Scientist: The target is the IIB subunit of a Lactobacillus PTS glucose/sucrose transporter, or perhaps one domain of it. PTS transporters bring sugars into bacteria and phosphorylate them on the way.
Target sequence: MNSNYQEVAKKILVAVGGAENIDEVFNCIARLRFYLKDSNKINYQELELIPEVSESKFEDGQLQILLGQDVEKYYQVLINLMKQTDANRGVKKMSKADEKKKTS
The binder is a nanobody, numbered straight along the chain rather than by an antibody scheme.
Starting binder: QVQLQESGGGSVQAGGSLTLSCAASGYLENRRKMGWFRQAPGKENEGVAAIRVSTGRTTYADSVKGRFTISRDNAKDTVYLRMNSLKPEDTAIYYCASWYKSPSGATVEIYWGQGTQVTVSS

This is the structural model for those sequences.
Amino acid sequence: MNSNYQEVAKKILVAVGGAENIDEVFNCIARLRFYLKDSNKINYQELELIPEVSESKFEDGQLQILLGQDVEKYYQVLINLMKQTDANRGVKKMSKADEKKKTS
Amino acid sequence: QVQLQESGGGSVQAGGSLTLSCAASGYLENRRKMGWFRQAPGKENEGVAAIRVSTGRTTYADSVKGRFTISRDNAKDTVYLRMNSLKPEDTAIYYCASWYKSPSGATVEIYWGQGTQVTVSS
């Protein structure tokens, strides 16, 4: 219902260097967590300008973006955006993120 | 409740300068950020500049770094955006915003102004 989820997820995707820069993404508790191919592509200024992003930090080889209780909605939208990008690159990356989210 | 009033928009030629003002009234949560966002016709809203009220630390979008300066007058609870070297692509409605994470951590509380038009002609 909040139409802003897609806009926020698009901004996050650009700020982390695009779908081609993502090795793995998943959500845990209130954070999106990224393993990236090139951490130098992270645009921290753009992350700081997204009000819904309460915190971002790079720790233990992982970029962490604090989004709060709506993190799963952001994750689902992000995965869909990555699928659209991934159509030209093959199928590897989004399957791994989806599998971690859906392990039960 | 925070209310935000923008002013200072208008038309200028490329290379010109404008300063936007945003007067805030209402509450004074010290950990909030204030900043400027813009929306050009047919484009999504984008963040332009932000200032953390408690520290004065500033952040700028890459597209405006070196050209725009955000500042705050603590005595008047007013935030300014000094825009230099304006380009036609800076044409947009500019919105002031104030936001912070709620004490419960459940949401971010965001307050928006009504917007002020900036038009940069070539």
């Amino acid at each position: 219902m909040n139409s802003n989820y897609q806009e926020v997820a698009k901004k996050i995707l650009v700020a982390v260097g695009g779908a081609e820069n993502i090795d793995e993404v998943f959500n845990c508790i209130a954070r999106l967590r990224f393993y990236l191919k090139d951490s130098n592509k992270i645009n921290y200024q753009e992350l700081e300008l997204i009000p819904e992003v309460s915190e971002s930090k790079f720790e233990d080889g992982q970029l962490q973006i604090l989004l709060g209780q709506d993190v799963e909605k952001y994750y689902q939208v992000l995965i869909n955006l990555m699928k659209q990008t991934d159509a030209n690159r093959g199928v590897k990356k989004m399957s791994k993120a989806d599998e971690k989210k859906k392990t039960s | 409740q925070v209310q935000l009033q923008e002013s200072g928009g208008g038309s200028v030629q490329a290379g010109g300068s404008l300063t936007l003002s945003c007067a805030a009234s209402g509450y004074l949560e010290n950990r909030r950020k204030m900043g400027w966002f813009r929306q050009a016709p047919g484009k999504e809203n984008e963040g332009v500049a932000a200032i953390r009220v408690s520290t004065g630390r500033t952040t700028y979008a890459d597209s405006v770094k070196g050209r725009f300066t955000i500042s705050r007058d603590n005595a008047k609870d007013t935030v300014y955006l000094r825009m230099n070297s304006l380009k036609p692509e800076d044409t947009a409605i500019y919105y002031c915003a104030s936001w912070y994470k709620s004490p419960s951590g459940a949401t971010v509380e965001i307050y928006w102004g009504q917007g002020t038009q900036v038009t940069v002609s070539s």
How does this design sit?

Colleague: Everything here, poses and binding alike, comes from a structure prediction model; no assay has measured any of it. In the modelled pose, three CDR3 residues reach the target's loop and strand: W99 and I110 pack on the target's P51, and K101 packs on its S54. In CDR2, T59 rests on the target's Q45, E48 and L49. In CDR1, K33 forms a salt bridge with the target's E48 and also hydrogen-bonds to its backbone. The framework helps too: F37 packs on P51, E44 pairs with the target's K10 though it sits near the like-charged E7, and the backbone of N45 hydrogen-bonds to E7 and K11.

Scientist: Take the first step, I110E. I110 is the CDR3 residue packing on the target's P51. What does the substitution do to binding?

Colleague: It is predicted to weaken binding, and the model no longer places the binder with confidence. A likely reason is charge: glutamate puts a negative group where a greasy side chain sat, close to the target's own acidic E52.

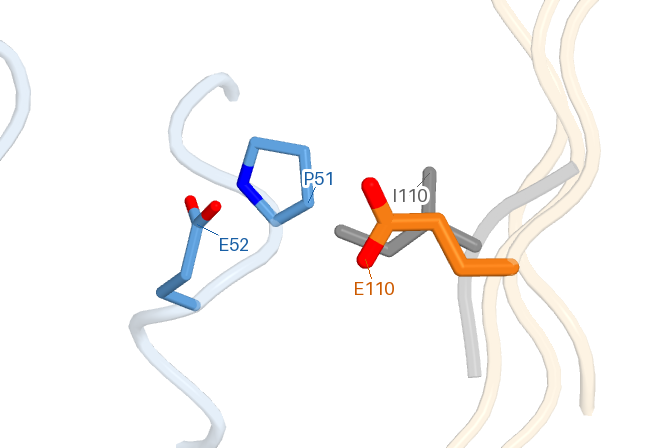
I110E beside the target's P51 and E52, with the variant laid onto the earlier design's pose; the old side chain is gray, the new one orange and the target's residues blue. Each close-up shows one of several predicted models, with close polar atoms joined by dashes; some don't hold up in repeat predictions, and the text doesn't count them.

Scientist: The start is still the best design so far. Assume K33T, T59I and W99S were introduced together, replacing the E48 salt bridge, the CDR2 contact with Q45, E48 and L49, and the tryptophan on P51. Is binding predicted to drop?

Colleague: Yes, it's predicted to drop, again without a pose the model trusts. K33T removes a positive charge facing an acid, and W99S removes a large aromatic surface. Either could plausibly hurt, but the three changes came together, so none can be singled out.

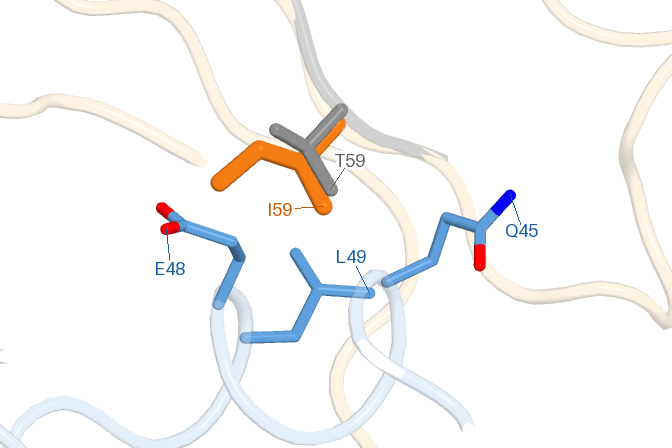
T59I beside the target's Q45, E48 and L49, with the variant laid onto the earlier design's pose.

Scientist: Back to the start, then. Suppose someone swapped in T59Y, K101Q and V108H. T59 and K101 have the contacts you described, while V108 only grazes P51 and S54. Would that be an upgrade?

Colleague: No, the prediction is more of a wash. Y59 keeps all three of the threonine's contacts. Q101 still packs on S54, with its backbone hydrogen-bonding there and its side chain reaching the backbone of L67. The H108 side chain bonds to the backbone of P51 and packs on E52. The backbones of Y60 and D62 also pick up bonds to Q45 and E46. Why so many added contacts bring no predicted gain, the model doesn't show.

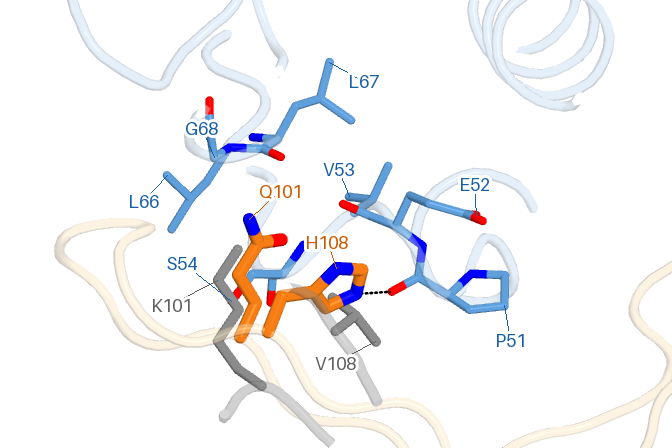
K101Q and V108H among target residues P51 to S54 and L66 to G68.

Scientist: The start stands. What consequence does K101T alone have for binding, given that K101 packs on S54?

Colleague: None to speak of; predicted binding is about unchanged. T101 loses steady contact with the target and the pose shifts. The N45 backbone gives up its bond to K11, while the K33 side chain finds the backbone of V53. Threonine is shorter than lysine, which probably explains the lost reach, and the shifted pose may make up for it.

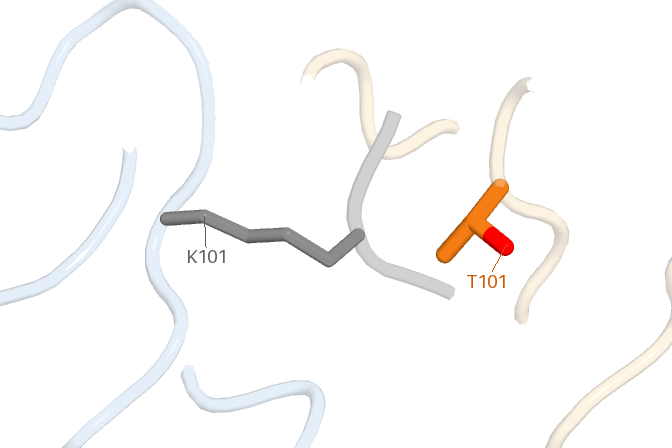
K101T, with the old binder laid onto the new pose; no target residue is close enough to be drawn.

Scientist: Still from the start, what do K101P, V108L and I110F do together? They replace the lysine on S54, the valine grazing P51 and S54, and the isoleucine on P51.

Colleague: Predicted binding weakens, and the pose becomes unreliable. Proline stiffens a backbone, which may not suit this loop, but nothing here separates its effect from those of the other two.

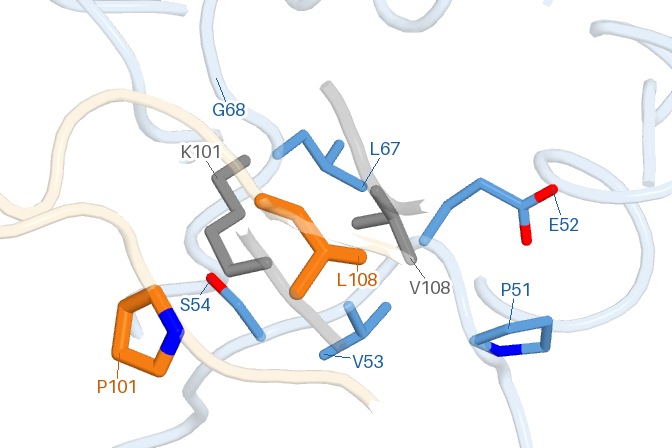
K101P and V108L among target residues P51 to S54, L67 and G68.

Scientist: Now I110N on the same starting design, again at the residue packing on P51. Assume it were introduced. Is binding predicted to drop?

Colleague: No, it's predicted to stay about level. N110 hardly meets P51, though K101 now packs on L67. Asparagine is polar but uncharged, so set beside I110E, this suggests the position tolerates lost greasy contact better than an added negative charge.

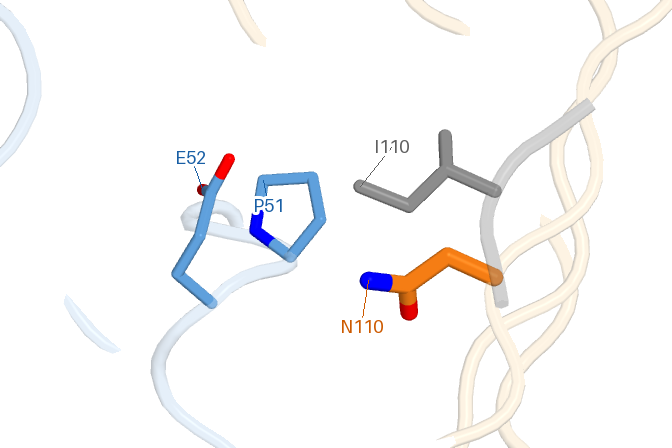
I110N beside the target's P51 and E52.

Scientist: The start remains the best design so far. A106, in CDR3, just brushes the target's Q69. Suppose someone swapped in A106Q. An upgrade?

Colleague: No, a downgrade by prediction, with no dependable placement. Glutamine is much longer than alanine, and crowding against the target is a reasonable guess.

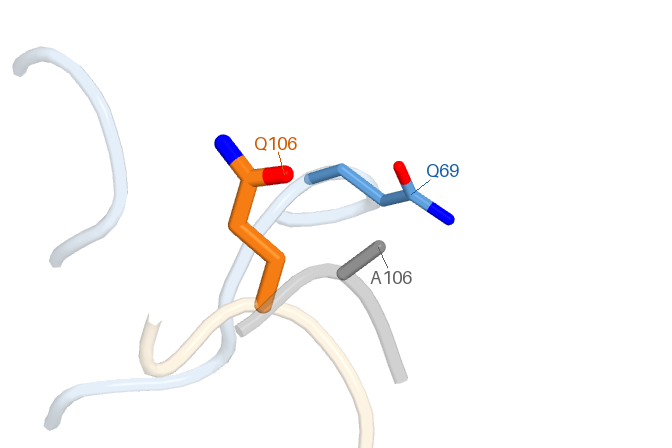
A106Q beside the target's Q69.

Scientist: Next door is G105, which has no steady contact with the target. What consequence does G105R have, made on the start?

Colleague: Binding is predicted to become much stronger, so G105R is carried forward. The arginine itself only skims Q69. The gains appear elsewhere: the backbone of Y60 bonds to Q45, the backbone of K101 to S54, and the K101 side chain to the backbone of L67. Glycine is the most flexible residue, so replacing it may steady the loop, but that is an inference.

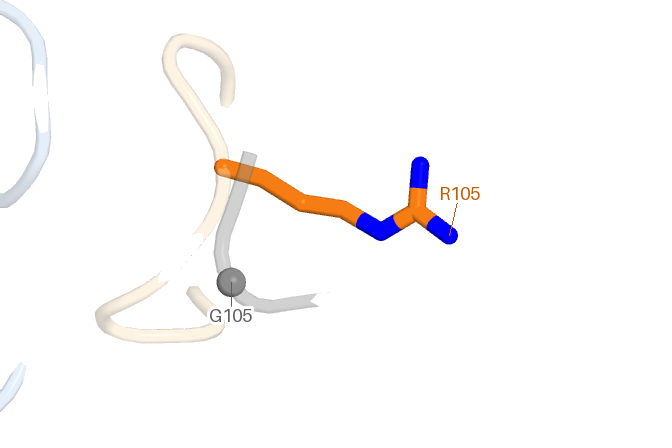
G105R, with the old binder laid onto the new pose; no target residue is close enough to be drawn.

Scientist: With R105 in place, what does R105L do to binding?

Colleague: Nothing notable; predicted binding holds roughly steady, and R105 stays. L105 lightly touches G68 and Q69. R52 loses a salt bridge with E48, while the K101 side chain bonds to the backbone of E52 and the backbone of S102 to S54. Since leucine does about as well, the arginine's charge is probably not essential.

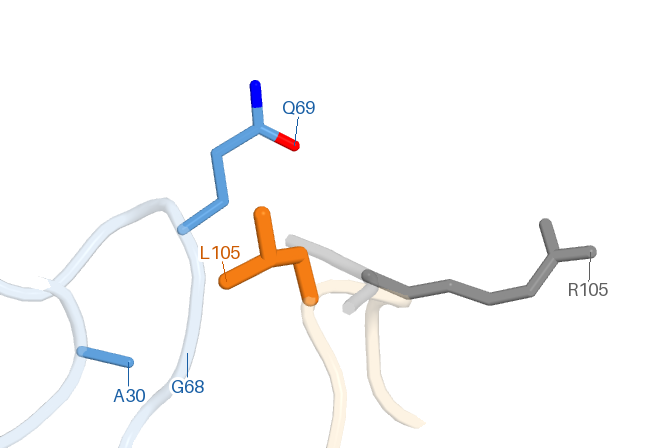
R105L near the target's A30, G68 and Q69.

Scientist: On the R105 design, K101 packs on E52 and S54 and makes those bonds to S54 and L67. Assume K101W were introduced. Is binding predicted to drop?

Colleague: No, it's predicted to rise, and W101 is carried forward. The tryptophan packs on S54, L66 and G68 in a shifted pose. The backbones of A106 and Q69 now bond, V108 packs on S54 and I110 on E52. In exchange, K33 and R52 lose bonds to E48, and Y60 loses its bond to Q45. A broad aromatic surface against L66 probably outweighs those polar losses.

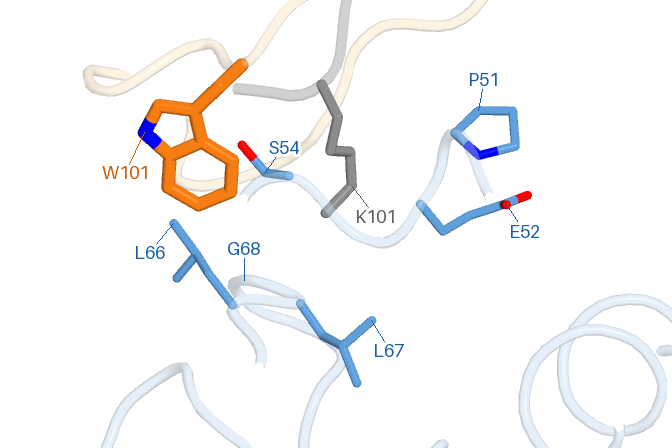
K101W among the target's P51, E52, S54, L66, L67 and G68.

Scientist: From that design, suppose someone swapped in V108Y. V108 now packs on E52 and S54. Would that be an upgrade?

Colleague: No, a severe downgrade by prediction. Y108 gains a hydrogen bond to E52 and still packs on it, but contact with S54 goes, and I110 no longer packs on E52. D62 bonds to N43 but sits close to the like-charged E46. Tyrosine's bulk may disturb its neighbours, though the contacts alone hardly account for so large a loss.

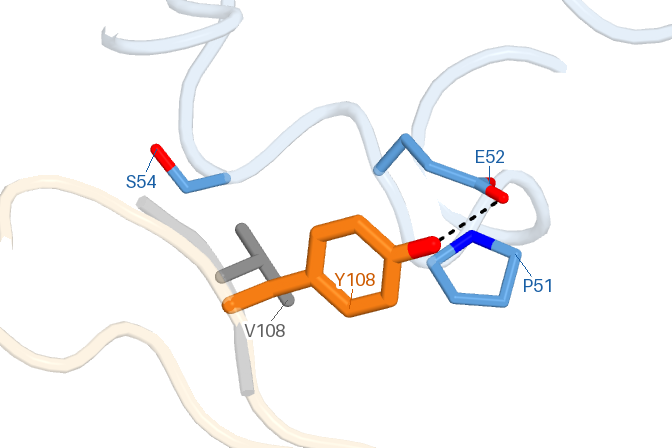
V108Y beside the target's P51, E52 and S54.

Scientist: So the design with R105 and W101 holds. What consequence do A50W, W101Q and V108L have together? A50, in CDR2, just grazes L49; W101 packs on S54, L66 and G68; V108 packs on E52 and S54.

Colleague: Binding is predicted to become far weaker, with no pose to rely on. W101Q gives up the aromatic surface and A50W adds a lot of bulk, but the shares can't be divided.

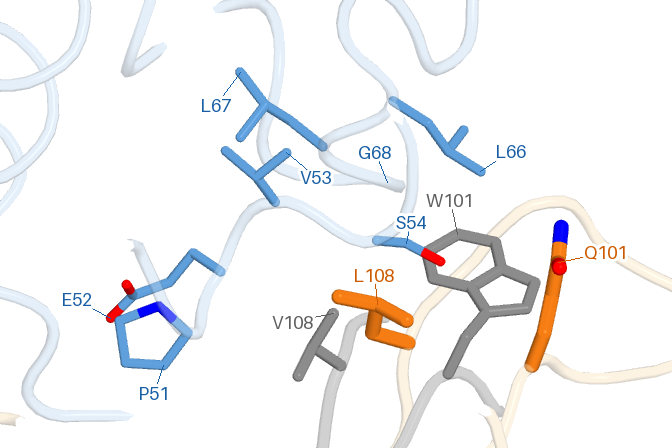
W101Q and V108L among target residues P51 to S54 and L66 to G68.

Scientist: On the same best design so far, what does W101Y do by itself?

Colleague: Nothing notable; predicted binding stays about level, and W101 is kept. Y101 packs on the same S54, L66 and G68, though V108 loses S54. One aromatic ring seems able to stand in for another here.

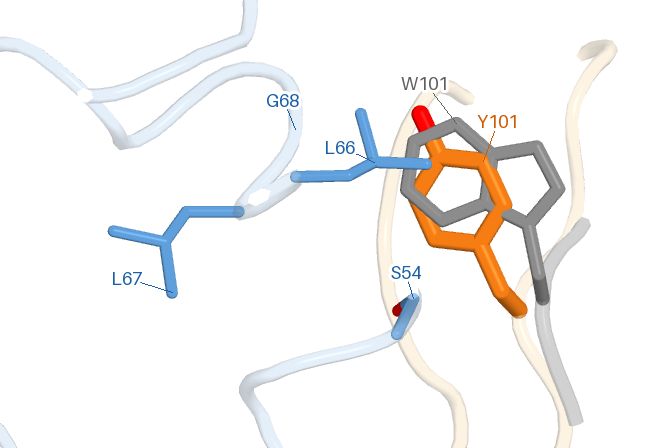
W101Y beside the target's S54, L66, L67 and G68.

Scientist: Now R52L, A106N and V108T together. R52 has no steady contact at this point, A106 has its backbone bond with Q69, and V108 packs on E52 and S54. Assume they were introduced. Is binding predicted to drop?

Colleague: No, it's predicted to rise, and all three are carried forward. N106 keeps the backbone bond and packs on G68 and Q69. The T108 side chain bonds to the backbone of P51 and packs on it. L52 still touches nothing steadily. T59 gains a hydrogen bond to E48, while K33 loses its salt bridge there. Small polar side chains seem to suit this edge, but the gain belongs to the trio.

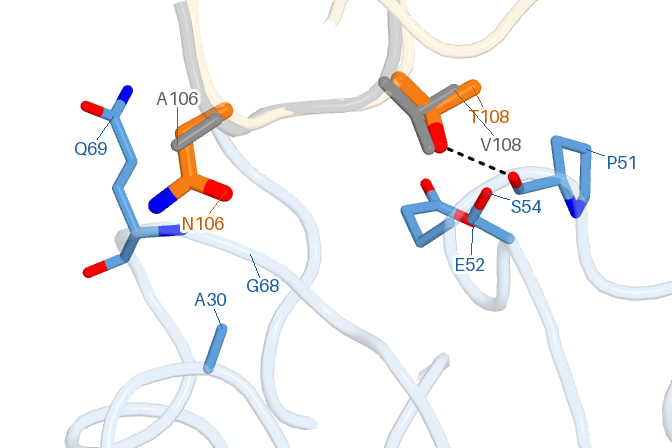
A106N and V108T among the target's A30, P51, E52, S54, G68 and Q69.

Scientist: With those in place, W99 still packs on P51. Suppose someone swapped in W99F. An upgrade?

Colleague: No, a drastic downgrade by prediction, and the pose loses its certainty. Phenylalanine is aromatic but smaller, so tryptophan's full size probably matters here.

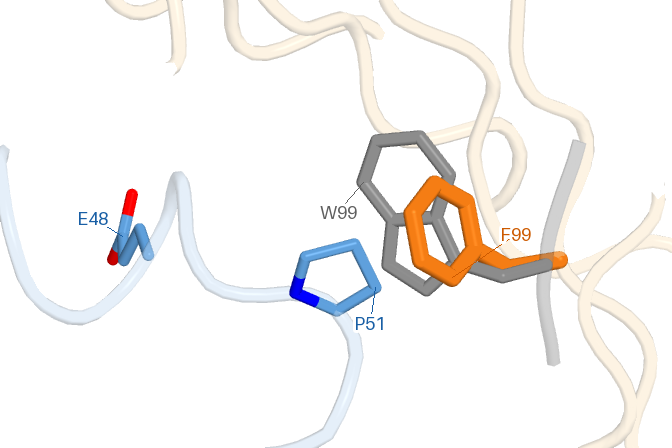
W99F beside the target's E48 and P51, with the variant laid onto the earlier design's pose.

Scientist: Then T59Y, W101Y and N106S, from the same best design so far. T59 packs on Q45 and L49 and bonds to E48, W101 covers S54, L66 and G68, and N106 packs on G68 and Q69. What consequence for binding?

Colleague: It is predicted to become weaker. Y59 loses L49 and the hydrogen bond to E48, and S106 loses G68 while bonding to the backbone of Q69. Y101 keeps its contacts. K33 regains E48 and Y60 regains Q45, but N45, R57 and K65 each lose a side-chain bond. W101Y alone was about neutral earlier, so suspicion falls on the other two or on the combination.

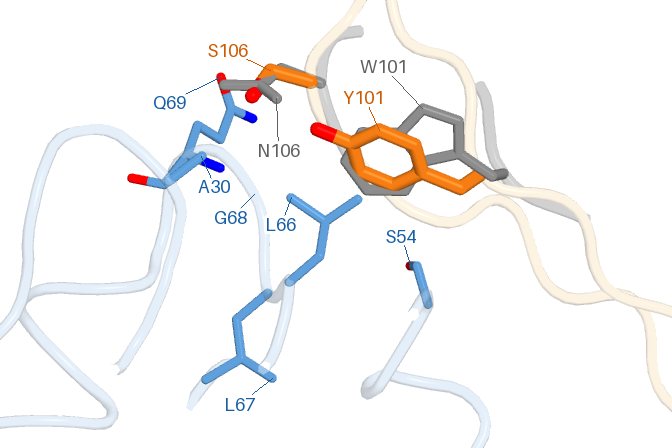
W101Y and N106S among the target's A30, S54, L66, L67, G68 and Q69.

Scientist: Which design finishes best?

Colleague: The one carrying R52L, K101W, G105R, A106N and V108T, predicted to bind far better than the start.
Final binder: QVQLQESGGGSVQAGGSLTLSCAASGYLENRRKMGWFRQAPGKENEGVAAILVSTGRTTYADSVKGRFTISRDNAKDTVYLRMNSLKPEDTAIYYCASWYWSPSRNTTEIYWGQGTQVTVSS

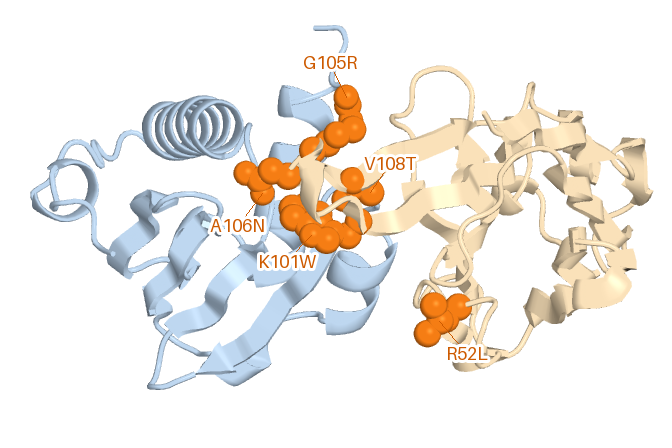
The whole final complex, target pale blue and binder pale orange, with the side chains that differ from the start as orange spheres.

Scientist: So what does this target want from a binder?

Colleague: The predictions favor a CDR3 that covers the stretch from P51 to S54 and the loop from L66 to Q69. Position 99 wants tryptophan, since even phenylalanine is costly. Position 101 favors a large aromatic, tryptophan or tyrosine. Position 110 suits a greasy side chain and tolerates asparagine, but a negative charge there is best avoided. At 105, arginine and leucine both look better than glycine.

At 106, short asparagine sits in the best design, while longer glutamine hurts the start. At 108, threonine belongs to the same winning trio and tyrosine is one to avoid; leucine appears only in failing combinations, so its own effect is unknown.

Around the rim, polar and charged partners fit: T59 and R57 with E48, K65 with Q45, E44 with K10, and N45 with E7 and K11. Threonine at 59 looks the safest choice, though tyrosine was never tried there alone. Contact counting is a poor guide: several steps add bonds without any predicted gain.